Replacing residues in a minibinder against UPF0303 protein EAY64_14755

Our target was UPF0303 protein EAY64_14755, from Pseudomonadota.

The target sequence: MSVEDDLQIIAEQEARLAFSQFDSDTVWELGCRLREAARQRGAALAIVITVNQVRRFQLLMAGASANNEDWARRKHNVVQKFERSSLAIGLDCQRQQTNLQEKNGLSLAEHATHGGGFPLRLQGVGCIGSIVVSGLPQRQDHQLVVDVLASMLAIDDLPALDG

The starting binder: MSADALAIREVLRLLQEGKRAVNLTVKDEEGNEASAVGLKEDDKIVVDFNSSKNAHYDAEFEKVGDTFKLVKVEGLPREKFEKLLKEATQ

Predicted structure:
């Protein structure tokens, strides 16, 4: 699957995965579903949900490390800056043979362009935060978030990434 | 050569050849994927890796004379990274 194909899939995921309503109970349910999805895959993740620049959910699963949390923070910074998934930004950089430090003057120590960060969107408003996981290979980190959101929003015809 | 070793080889080659920052993705013959985002500042190289086999890990190198010395690895056991590095440099 090409970078262009992946970007097209991710653009559709980002456009369609938006909540109609969102509150603290939604944050808790989303966080718990992400944990359960990770557990079912035998994965140990850092999970962070940020709303309006406030961390509303943070979990470091048993077996995950401070390194996973640091990756999650850096993925969040990308989503916050661009209001797009961290995988999409990474694929754009790869396609353009550049990186955020050269292109945007953003510190690579503070911005990770690997999959696992996803924009938290509210219909009629746009991006209000981020949903971030870290601990799997990047495509799997990304797709885990997408799968949980799709299930939670009852969307069953959303395209998925390979791998 | 494994995708991880390919990524290590290519990111280090490009940084040694004068690039200050590198973002690349490679695949091995089995279809495994590895990506590297690397930065060189003066005598220090820091590279973020992600691969289908090893997930997220980071490595830091320091240039000492004509060589690079591995300073630290996070997210992967150091011995495993050293094996990949040996594979990458043949």
């Amino acid at each position: 699957m090409s970078v262009e194909d992946d970007l097209q899939i991710i653009a559709e995921q980002e456009a369609r995965l938006a909540f109609s309503q969102f509150d603290s109970d939604t944050v808790w349910e989303l966080g718990c579903r992400l944990r359960e999805a990770a557990r079912q895959r035998g994965a140990a993740l850092a999970i962070v949900i940020t709303v309006n620049q406030v961390r509303r959910f943070q979990l470091l699963m048993a077996g995950a490390s401070a390194n996973n949390e640091d990756w999650a923070r850096r993925k969040h910074n990308v989503v916050q800056k661009f209001e797009r998934s961290s995988l999409a930004i990474g694929l754009d950089c790869q396609r353009q043979q550049t990186n955020l430090q050269e292109k945007n003057g953003l510190s690579l120590a503070e911005h990770a362009t690997h999959g696992g960060g996803f924009p938290l969107r509210l219909q009629g408003v746009g991006c209000i935060g981020s949903i971030v996981v870290s601990g799997l290979p990047q495509r799997q980190d990304h797709q885990l978030v997408v799968d949980v959101l799709a299930s939670m929003l009852a969307i069953d015809d959303l395209p998925a990434l390979d791998g | 050569m494994s995708a991880d070793a390919l990524a290590i080889r290519e990111v280090l080659r490009l940084l040694q050849e004068g690039k200050r920052a590198v973002n690349l993705t490679v695949k091995d013959e089995e279809g495994n994927e590895a990506s590297a985002v690397g930065l060189k500042e003066d005598d220090k190289i820091v590279v973020d890796f992600n691969s289908s086999k090893n997930a997220h890990y980071d490595a830091e190198f320091e240039k000492v004379g004509d060589t690079f010395k591995l300073v630290k690895v996070e997210g992967l056991p150091r011995e495993k990274f050293e094996k990949l590095l040996k594979e990458a440099t043949q």

Every structure and binding outcome here was computed, and none was measured.

We began with D58M, and the variant brought no predicted gain or loss. The binder's D58, on strand 4, had hydrogen bonded to target W71, whereas methionine found no steady partner. That bond appeared dispensable, and the starting design remained the parent.

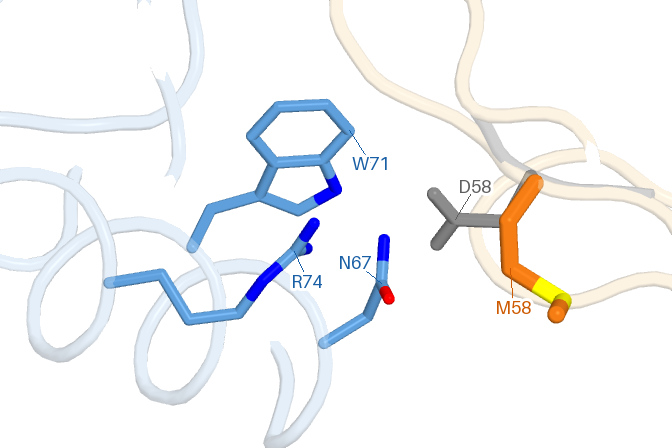
D58M near target N67, W71 and R74, with the old side chain gray, the new one orange and target residues blue. These views use one predicted model apiece and draw its polar contacts as dashes; the text counts only contacts that most of the models share.

The A21E change hurt predicted binding. The binder's A21, on strand 1, had rested against target E102, and with glutamate there the complex could not be modelled reliably. A larger, negative side chain beside another carboxylate plausibly caused crowding or repulsion. We kept alanine.

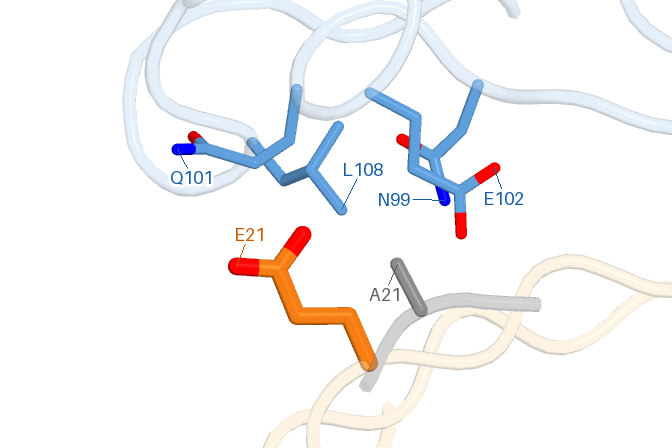
A21E near target N99, Q101, E102 and L108.

A55L left us with about an equally good binder in the prediction. On strand 4, leucine touched target L136 and P137 just as alanine had. Nearby, the binder's H56 lost its hydrogen bonds to target L136 and D141, while its backbone gained one to N67. The extra bulk seemed only to rearrange contacts, and the parent stayed.

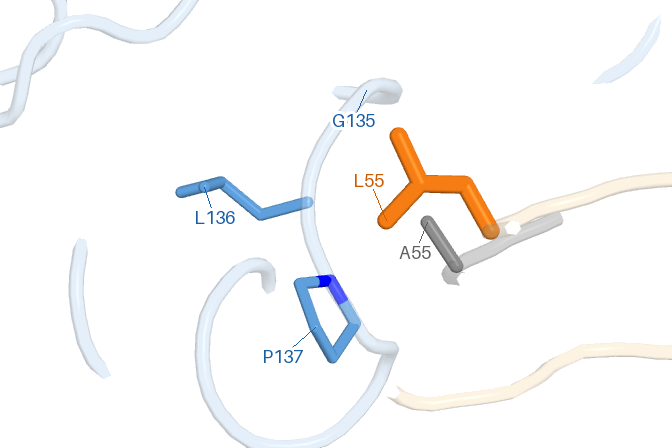
A55L near target G135, L136 and P137.

With H56K in place, predicted binding fell. The binder's H56, on strand 4, had lain against target W71 and hydrogen bonded to K75, D141 and the backbone of L136. Lysine gave no trustworthy pose, perhaps because it brought a positive charge close to K75. Histidine was retained.

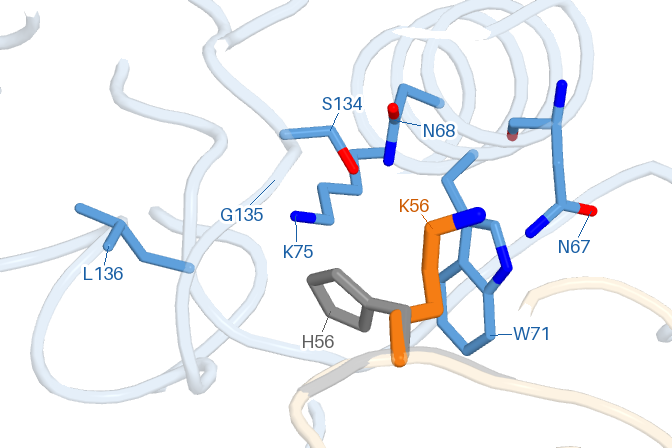
H56K, laid onto the parent's pose, near target W71, K75, S134 and L136.

The L39N variant was a keeper, predicted to bind better. The binder's L39, on strand 2, had touched target Q101 and L108, and asparagine held on to Q101 only. Meanwhile, the backbone of binder G38 gained a hydrogen bond to target N99, and binder N23 met target Q94. The benefit may have come from the neighbors settling differently. This became the parent.

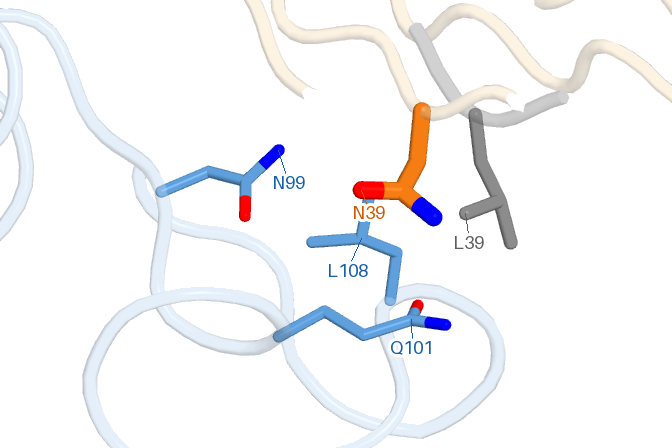
L39N near target N99, Q101 and L108.

The V37A change hurt predicted binding badly. The binder's V37, also on strand 2, had nestled among target N99, L108 and H114, and the alanine variant had no convincing placement. Removing valine's methyl groups probably left a gap against these loop residues, so valine stayed.

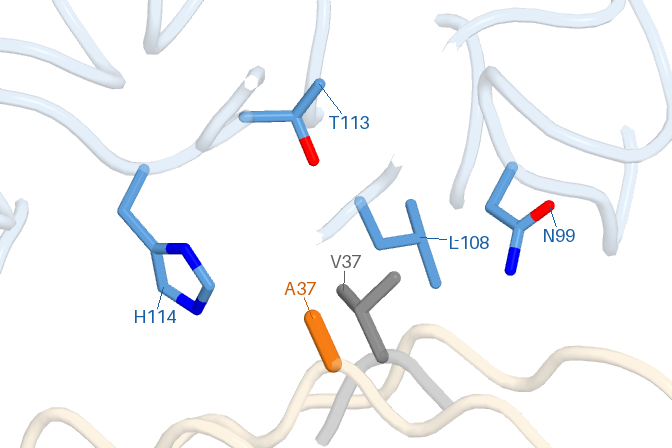
V37A near target N99, L108, T113 and H114.

N39L and N50T together left a much weaker predicted binder. In the parent, N39 had touched target Q101, while N50, on strand 3, had fitted against target H114, P137 and Q138 and hydrogen bonded to the Q138 backbone. No reliable pose emerged. Leucine had been workable at 39 in the starting design, which cast suspicion on threonine, but N50T was never tested alone. We dropped both.

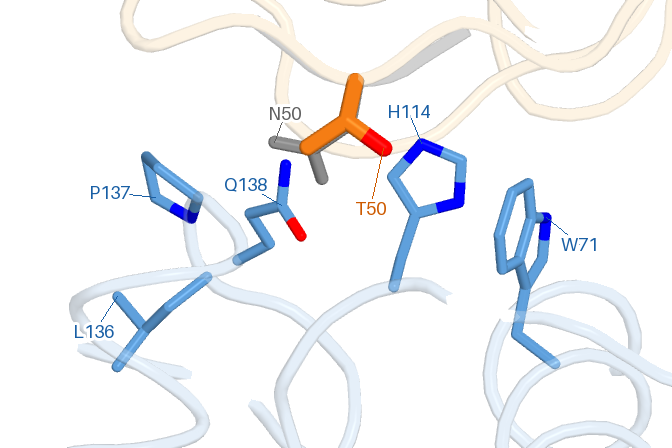
N50T, laid onto the parent's pose, near target H114, P137 and Q138.

With N50D and H56E in place, predicted binding rose sharply. The binder's D50, nearly the same shape as asparagine, preserved that residue's contacts. Its E56 stayed against target W71, formed a salt bridge with K75 and hydrogen bonded to S134, though it gave up histidine's bonds to L136 and D141 and sat near the like charge of D141. Binder N39 also gained a hydrogen bond to target Q101. The salt bridge was an attractive explanation, but the replacements came together, so neither could take the credit. Both passed into the new parent.

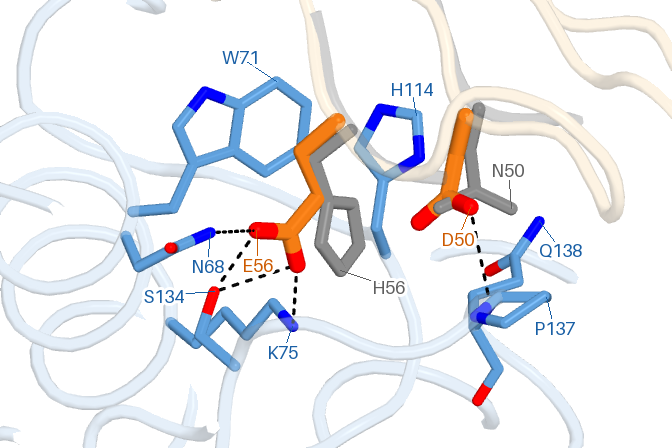
H56E and N50D near target W71, K75, H114, S134, P137 and Q138.

The E56S variant was one to drop, with far worse predicted binding. The binder's glutamate had engaged target W71, K75 and S134, and with serine the pose became uncertain. Short and uncharged, serine could not supply the salt bridge and probably lacked the reach for the rest.

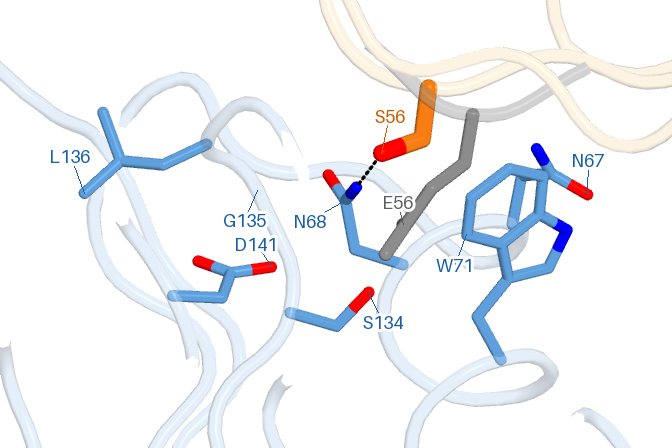
E56S near target W71, S134, G135 and D141.

The G38T change did great harm to predicted binding, and we discarded it. The binder's G38, on strand 2, had offered a backbone hydrogen bond to target N99, whereas threonine made no lasting contact. The binder shifted, bringing its R20 to target Q97 and pulling its A21 and T25 from target E102 and Q94. Glycine may have allowed a close approach or backbone shape that a branched residue could not.

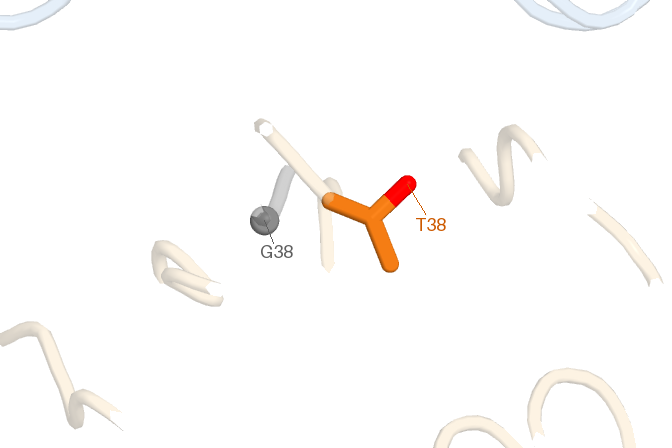
G38T, with no target residue close enough to be drawn.

D48E and E56M together left a far weaker binder in the prediction. The binder's D48, on strand 3, had lain against target W71 and formed a salt bridge with R74, much as its E56 had with K75. The variant could not be placed with confidence. Methionine removed one charge and glutamate lengthened the side chain carrying the other, so either could have been responsible. Neither was kept.

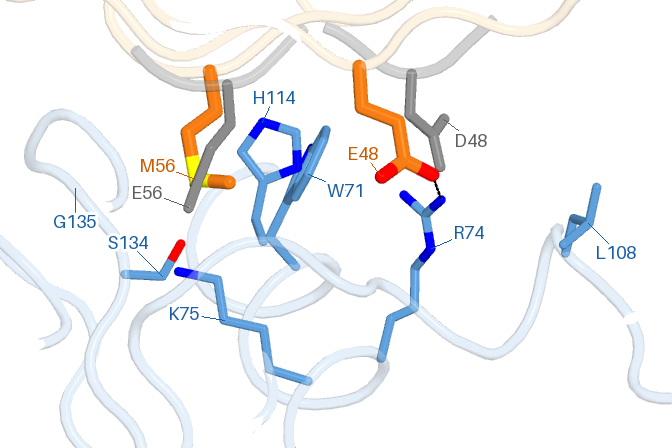
E56M and D48E near target W71, R74, K75 and S134.

With D50Q in place, predicted binding fell steeply. Glutamine still touched target H114, P137 and Q138, but lost aspartate's hydrogen bond to the Q138 backbone, and binder N39 lost its bond to target Q101. The longer, neutral side chain seemed a poor fit, and aspartate stayed.

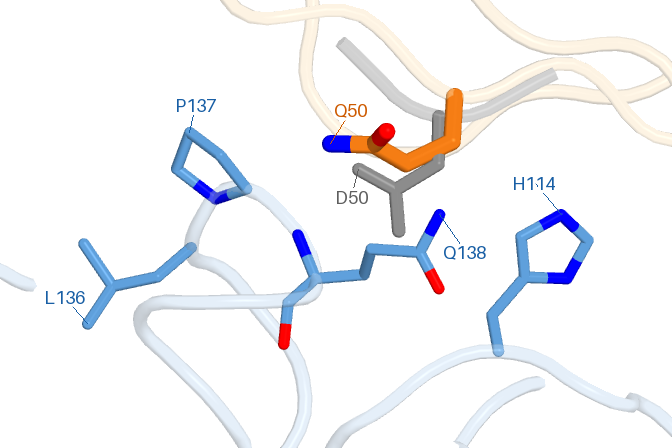
D50Q near target H114, L136, P137 and Q138.

The E41L variant was predicted to bind far worse and was set aside. The binder's E41, on strand 2, had hydrogen bonded to target Q101, while leucine leaned on L108 instead. The pose moved, and strand 1 traded its contacts with target E102 and C93 for backbone bonds to Q97. The polar link had perhaps helped to hold the binder in register.

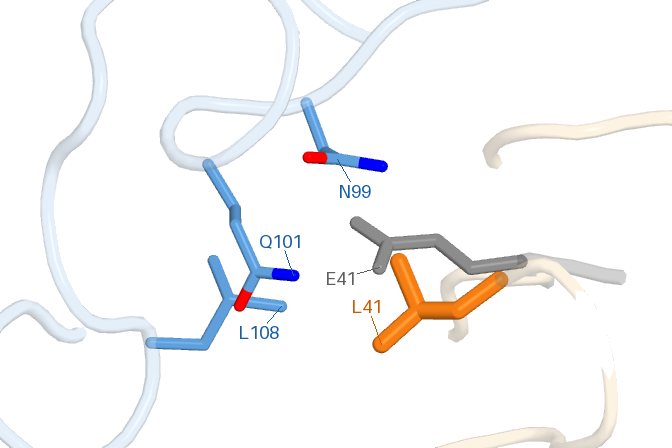
E41L, with the parent laid onto the new pose, near target N99, Q101 and L108.

The N39I change helped predicted binding. Isoleucine gave up asparagine's hydrogen bond to target Q101 but packed against both Q101 and L108. Binder N23 and S35 recovered earlier hydrogen bonds to the target's T98 backbone and H114, respectively. Since asparagine had earlier beaten leucine, greasiness alone was no explanation, and isoleucine's branching or the changed background may have mattered. This became the parent.

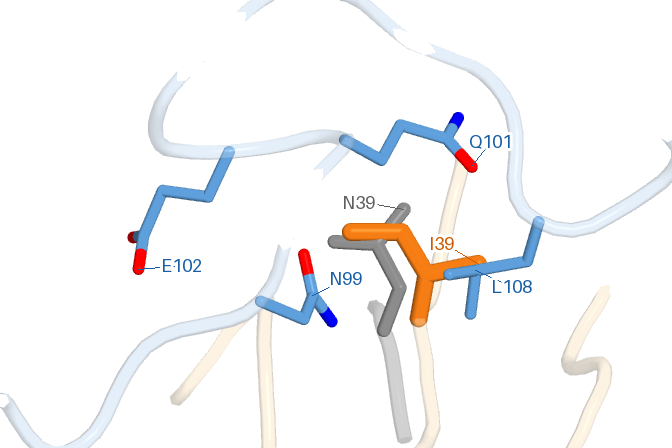
N39I near target N99, Q101, E102 and L108.

D50E left a much weaker predicted binder, so we kept aspartate. Glutamate preserved the contacts with target H114, P137 and Q138 and even added a hydrogen bond to Q138. Elsewhere, binder S35 lost its bond to target H114, and binder E56 no longer nestled against S134. These changes hardly explained so large a loss, although, as with glutamine, extra length was a plausible cause.

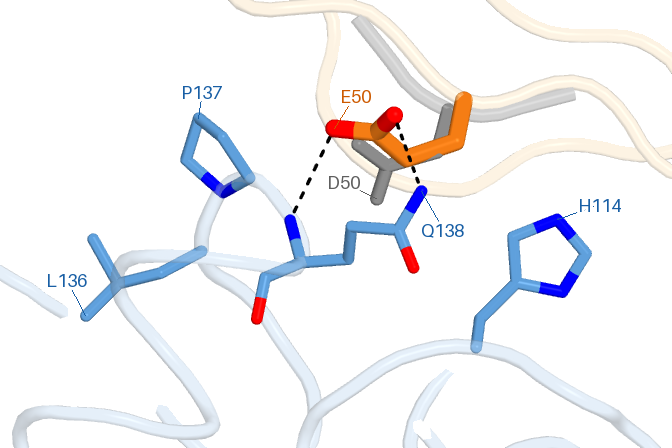
D50E near target H114, L136, P137 and Q138.

The best design overall carried L39I, N50D and H56E. It was predicted to bind far better than the start, with a confidently modelled interface.

Its sequence: MSADALAIREVLRLLQEGKRAVNLTVKDEEGNEASAVGIKEDDKIVVDFDSSKNAEYDAEFEKVGDTFKLVKVEGLPREKFEKLLKEATQ

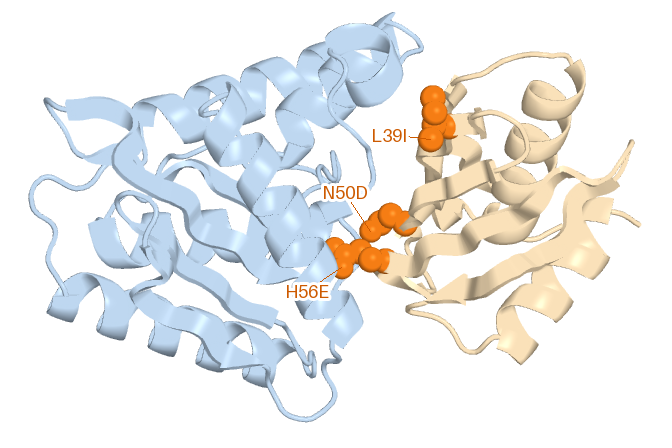
The whole final complex, with the target pale blue, the binder pale orange and the side chains that differ from the start as orange spheres.

So what did this target want? At its helical patch of W71, R74 and K75, the predictions favored glutamate at binder position 56, alongside the original D48, whose role was never tested alone. Lysine and serine at 56 both fared poorly. Against target H114, P137 and Q138, they favored a short aspartate at binder position 50, with the longer glutamine and glutamate to be avoided.

Along the target's N99, Q101 and L108, the predictions favored valine at binder position 37, glycine at 38, isoleucine at 39 and a hydrogen-bonding glutamate at 41. They argued against shrinking 37, adding a branched side chain at 38, making 41 hydrophobic, or replacing the small A21 with an acid beside target E102. Binder positions 55 and 58 each accepted a larger hydrophobic residue, with no predicted benefit.